The binder covered a β-sheet surface of a WGR domain-containing protein from Pseudomonadota, where an exposed strand edge and hydrophobic side chains lay beside a cluster of arginines. All structures and binding effects described here are model predictions, and experiments might show something different.

Target sequence, possibly one domain of the protein: MMTHAAYLEARDPARNIYRAYCIDYGQDLFDNWIVEVTYGRIGSKGRTLIVVVNDEEEALKEVQKFLQRRQSAMKRIGVSYEARKAFETDE

Starting minibinder, 69 residues: EPLIPYVLYADGRPWGLVIASSRPLLRRAKARIERKSGDTFTPQEVTSAQLEETEDEILEALDQEAEEQ

Backbone model:
Amino acid sequence: MMTHAAYLEARDPARNIYRAYCIDYGQDLFDNWIVEVTYGRIGSKGRTLIVVVNDEEEALKEVQKFLQRRQSAMKRIGVSYEARKAFETDE
Amino acid sequence: EPLIPYVLYADGRPWGLVIASSRPLLRRAKARIERKSGDTFTPQEVTSAQLEETEDEILEALDQEAEEQ
């Protein structure tokens, strides 16, 4: 069972940047604790990174590391990742 | 035990990423990604810096694909 931890987006239309970064954690079919990151272009399937950890506490620590790494995006690519809700938009 | 980063390659292209502390755990994570994608991958151990560079390369390639037409 996977728990959703965060969903982040980085958008810069002038440079055609539309990136998504989704972080989930939980146990796989073999009861291994994992952190699963799905990243890529908004609206597409994306690619997967998996960190295998020993328990929930370690999973949450890895989630925080991924979130902290996203804070450096402004320095690397000139755009920031911002947390978003993946299912509601007020117009 | 230290976590070791790996890049998963399909047809010589980087496709996915795994961080694990042992070969058995690497194999289980790889199998999970293979089930999701329907492909088979070859893992290569890399440094943490190389893992981050590869993630950026994958993201850039996905952006470039969207620029066509």

At the start, the binder's second strand paired its backbone with target Thr48, Ile50 and Val52. Its first helix lay over target Ile50 and Glu36, and its second ran across target Tyr39 and the arginines. Every edit below was made in the binder, on the running best.

## Mutant 1

E55A+L62I sent computed binding far down from the starting design. In the second helix, Ala55 gave up glutamate's salt bridge to target Arg70 and its packing against target Tyr39. Binder Ile62 touched more of the target than leucine had, but a backbone bond to target Thr48 disappeared. The lost contacts may have outweighed the new ones.

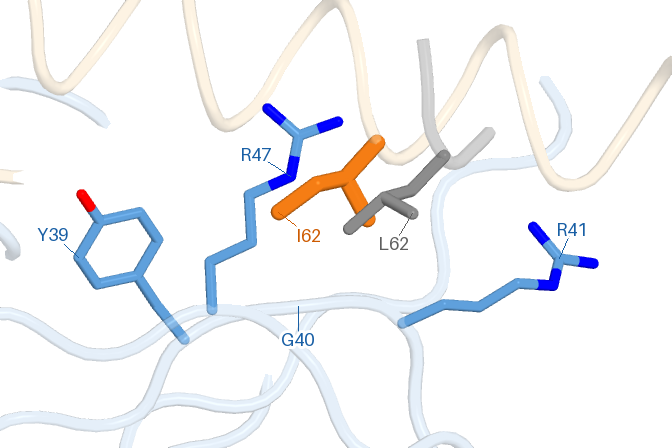
L62I beside target Tyr39, Gly40 and Arg47, with the old side chain gray, the new one orange and target residues blue. Each close-up shows one of several predicted models, with close polar atoms joined by dashes; the text goes by what most predictions agree on, which may be fewer bonds.

## Mutant 2

W15Y+R28A+K36F was disfavored by the calculation. Binder Tyr15 still rested against target Arg47, but Ala28 no longer reached target Phe30. Phenylalanine at binder position 36 could supply neither lysine's salt bridge to target Glu36 nor its hydrogen bond to target Thr48, a plausible cost.

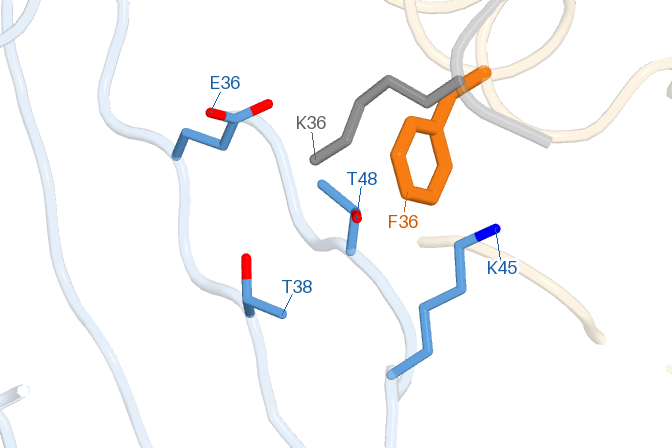
K36F with target Glu36, Thr38, Lys45 and Thr48.

## Mutant 3

With I19W+D63Y, the design was far less likely to bind, by the model. Binder Ile19 had paired with the target strand, and Asp63 had formed salt bridges with target Arg19 and Arg41. The mutant could not be placed reliably, so added bulk and lost charge remained only possible causes.

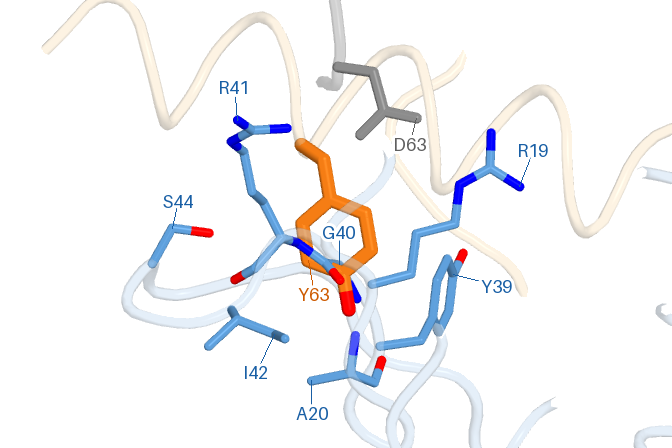
D63Y laid onto the earlier design's pose, near target Arg19, Tyr39 and Arg41.

## Mutant 4

R28I+R35D+E67R left computed binding about level and was not kept. Binder residue 28 lost its packing against target Phe30, residue 67 left target Asn16, and residue 35 had hardly been in contact. New salt bridges from binder Glu55 and Asp56 to target Arg69 may have compensated.

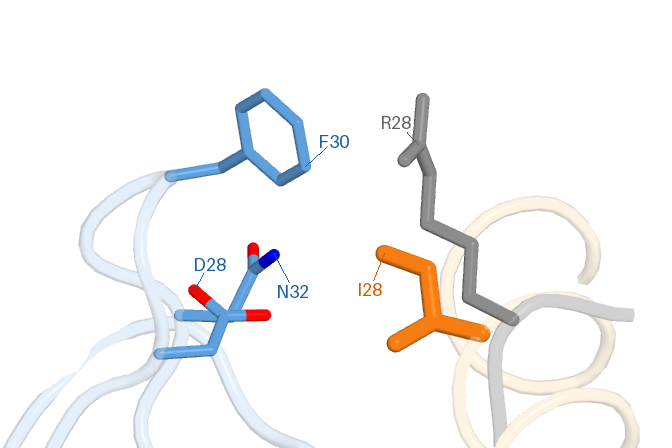
R28I with target Asp28, Phe30 and Asn32.

## Mutant 5

The calculation strongly disfavored I19Y+I58E, and no dependable complex emerged. Binder Ile58 had packed against target Tyr39 and Arg47, where a charged glutamate might be costly to bury. Its effect could not be separated from that of the strand edit beside target Val51.

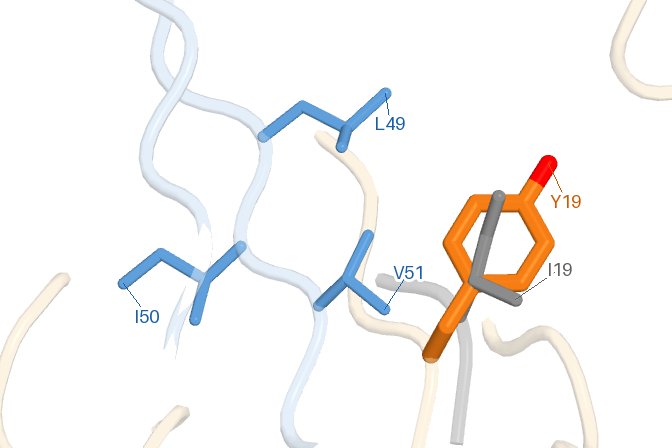
I19Y with target Leu49, Ile50 and Val51.

## Mutant 6

After L25Y+D56M, the design was about as likely to bind, by the model, and the running best stood. Binder Tyr25 kept leucine's contact with target Val52 and added target Asn32, while Met56 lost a salt bridge to target Arg76. The changes either offset each other or mattered little.

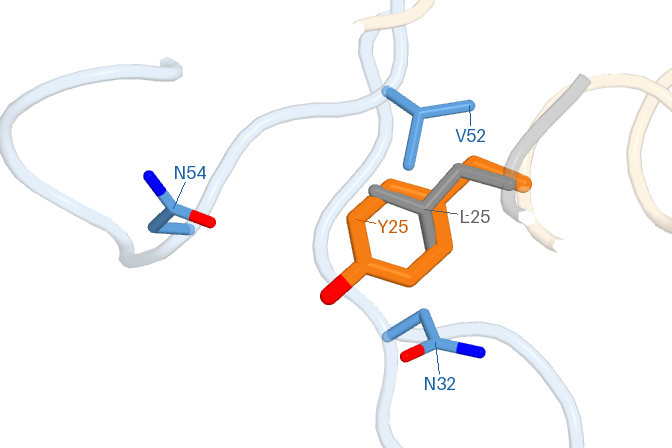
L25Y with target Asn32, Val52 and Asn54.

## Mutant 7

I33G+K36F+L62A brought computed binding down sharply. Glycine removed the first-helix side chain that had covered target Thr48 and Ile50, and Phe36 again forfeited the bridge to target Glu36. Binder Ala62 still touched target Arg47, but the strand lost a backbone bond. Glycine may also have loosened the helix.

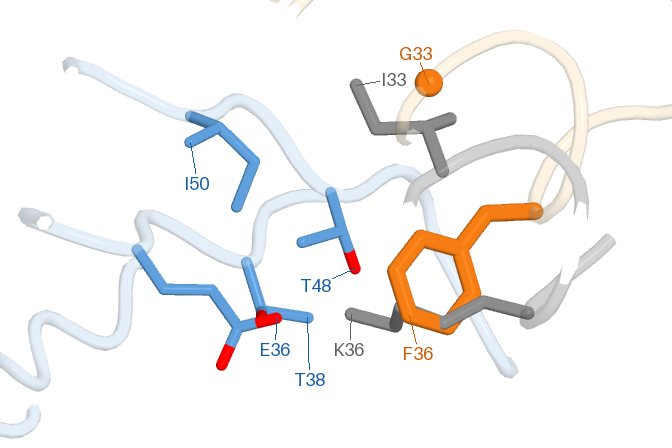
K36F and I33G with target Glu36, Thr38, Thr48 and Ile50.

## Mutant 8

R28Q+L59Q was favored by the calculation and became the running best. In the first helix, Gln28 preserved the packing against target Phe30, and its amide added a hydrogen bond to target Asn32. In the second, Gln59 stayed against target Arg19 but lost leucine's contacts with target Tyr39 and Gly40. The new hydrogen bond offered a plausible explanation, although neither edit was tested alone.

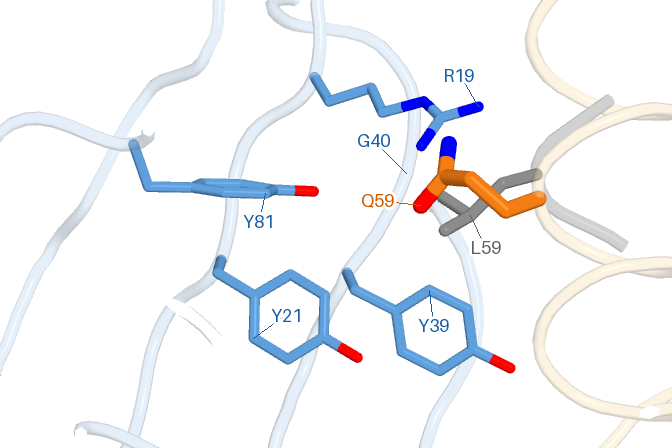
L59Q with target Arg19, Tyr21, Tyr39, Gly40 and Tyr81.

## Mutant 9

I19Y+I33R+K36F made binding much less likely, by the model, and left the binder's placement uncertain. Besides enlarging a strand residue, the edits put a charge where binder Ile33 had met hydrophobic target Ile50 and removed a charge that had paired with target Glu36. Either mismatch could have contributed.

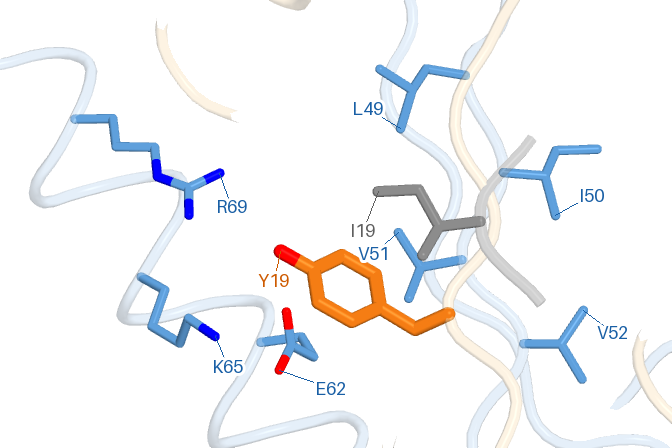
I19Y with target Leu49 through Val52, Glu62, Lys65 and Arg69.

## Mutant 10

With L17Q+D56E, computed binding went up, and both edits were carried forward. Binder Gln17 retained the strand pairing and the packing against target Leu49, while its polar tip formed a hydrogen bond to target Tyr39. Binder Asp56 had by then only grazed target Arg69, whereas the longer Glu56 formed a salt bridge with target Arg19. Binder Glu55 also regained its bridge to target Arg70, so several polar contacts may have shared the benefit.

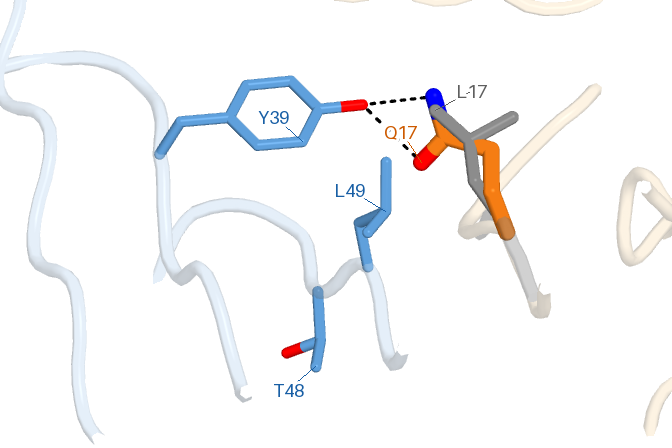
L17Q with target Tyr39, Thr48 and Leu49.

## Mutant 11

Q17Y+I58V was heavily disfavored by the calculation. Binder Tyr17 kept the backbone pairing but replaced the hydrogen bond to target Tyr39 with packing, and the smaller Val58 touched the same residues as isoleucine. The lost bond may have mattered, but the contacts did not explain so large a drop.

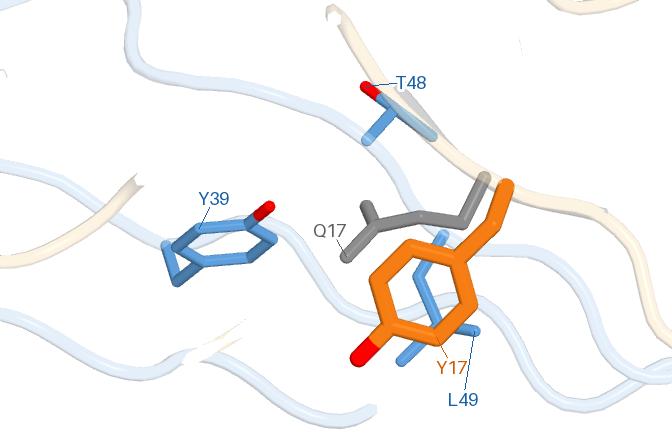
Q17Y with target Tyr39, Thr48 and Leu49.

## Mutant 12

Q17F+R32Y+I33V lowered computed binding. Binder Phe17 could not hydrogen-bond to target Tyr39. In the first helix, Tyr32 lost arginine's bridge to target Glu36 and its contact with target Ile34, while Val33 scarcely reached target Ile50. Both strand and helix therefore seemed to have a poorer fit.

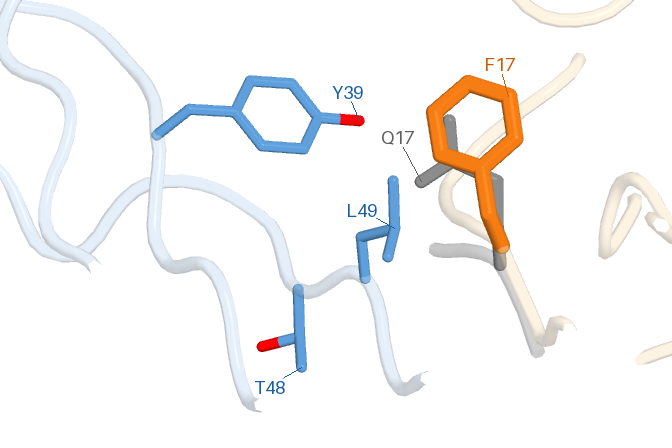
Q17F with target Tyr39, Thr48 and Leu49.

## Mutant 13

The Q17N+I33Y mutant was far less likely to bind, by the model. One carbon shorter than glutamine, binder Asn17 lost the hydrogen bond to target Tyr39, and its backbone bond to target Thr48 also went. Binder Tyr33 added hydrogen bonds to the target strand's backbone, but these evidently did not rescue the pair.

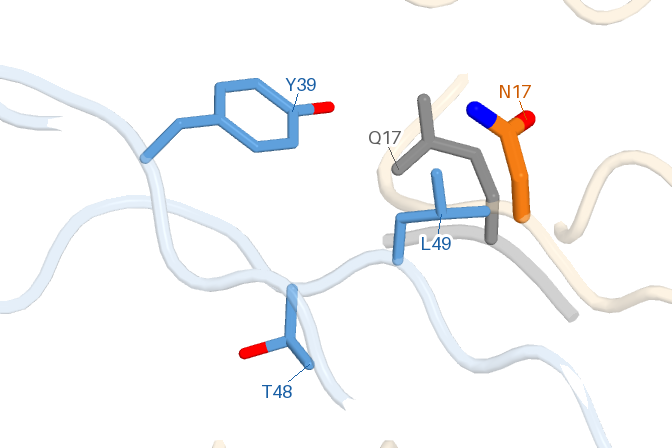
Q17N with target Tyr39, Thr48 and Leu49.

## Mutant 14

W15Y+I19Y+L62F left computed binding essentially unchanged and was not adopted. Both binder tyrosines preserved their predecessors' contacts, and Phe62 spread from target Arg47 onto Gly40, Arg41 and Gly46 without net benefit. Tyrosine was thus tolerated at binder position 19 here, suggesting that its earlier failures depended on the accompanying edits or the earlier background.

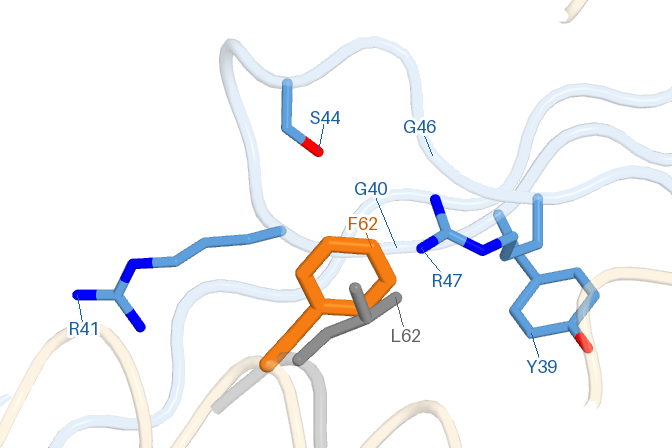
L62F with target Gly40, Arg41, Gly46 and Arg47.

## Mutant 15

Under Q17K+A20Y+I58V, computed binding fell steeply, and no trustworthy arrangement was found. Lysine replaced the amide that had bonded to target Tyr39, adding positive charge near an arginine-rich surface. Binder Tyr20 may have crowded target Val52, and Val58 may have packed less fully, but these remained conjectures.

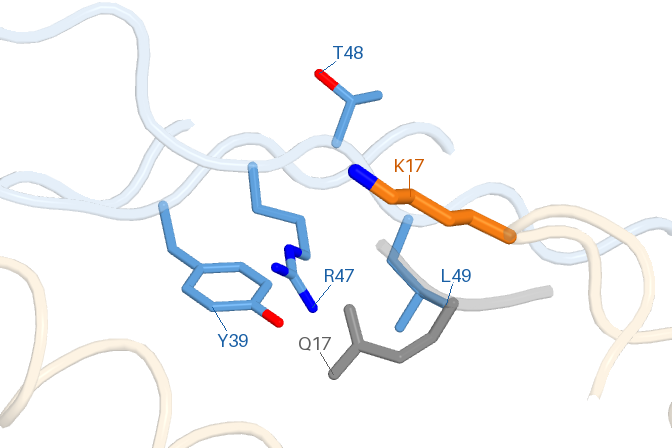
Q17K with target Tyr39, Arg47, Thr48 and Leu49.

## Mutant 16

The calculation favored P24R+K30I+A66G, making it the running best. Binder positions 24 and 30, in the first helix, made no lasting target contact before or after, and Gly66 in the tail nearly let go of target Arg41. Elsewhere, binder Trp15 gained packing against target Thr48 and Asp63 a backbone hydrogen bond to target Asn16, while binder Lys36 lost its hydrogen bonds to target Thr38 and Thr48. These shifts did not clearly explain the gain, which may have arisen within the binder's own fold.

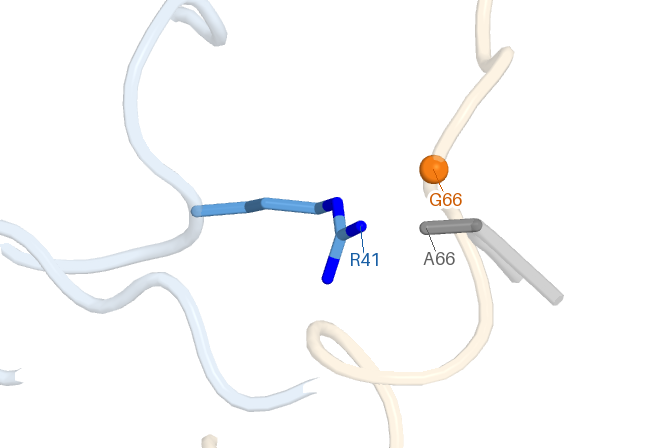
A66G with target Arg41.

## The resulting design

The overall best was mutant 16, which carried L17Q+P24R+R28Q+K30I+D56E+L59Q+A66G. It was far more likely to bind than the start, by the model, and its interface was predicted with confidence.

Final sequence: EPLIPYVLYADGRPWGQVIASSRRLLRQAIARIERKSGDTFTPQEVTSAQLEETEEEIQEALDQEGEEQ

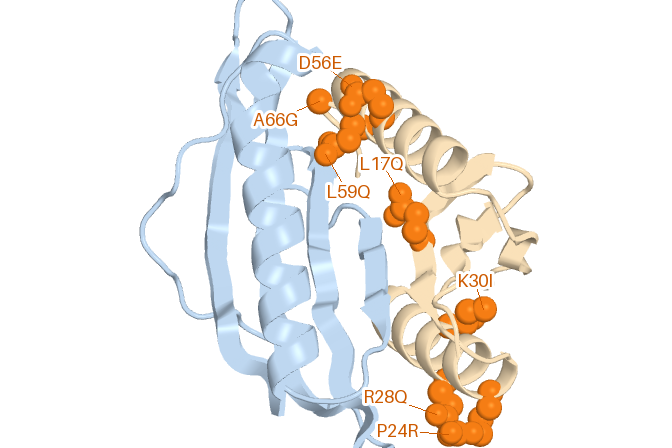
The whole final complex, with the target pale blue, the binder pale orange and side chains that differ from the start as orange spheres.

The predictions favored a binder whose strand positions 17 and 19 paired with the backbone of target Thr48, Ile50 and Val52. Hydrophobic binder residues flanked this pairing: Ile33 lay on target Ile50, Ile58 on target Tyr39, and Trp15 and Leu62 on target Arg47. Glutamine appeared to suit binder positions 17 and 28, combining packing with hydrogen bonds to target Tyr39 and Asn32, respectively.

The favored designs also matched the target's charges, with binder Arg32 and Lys36 facing target Glu36, binder Glu55 facing target Arg70, and binder Glu56 and Asp63 facing target Arg19. Aromatic residues could be accommodated at binder positions 19, 25 and 62, without a computed gain.

Because edits always came in groups, the warnings apply to combinations. The predictions argued against those that replaced binder Gln17 or Ile33, shortened or charged Ile58, or removed the charge at binder position 32, 36, 55 or 63, even when new contacts appeared in exchange.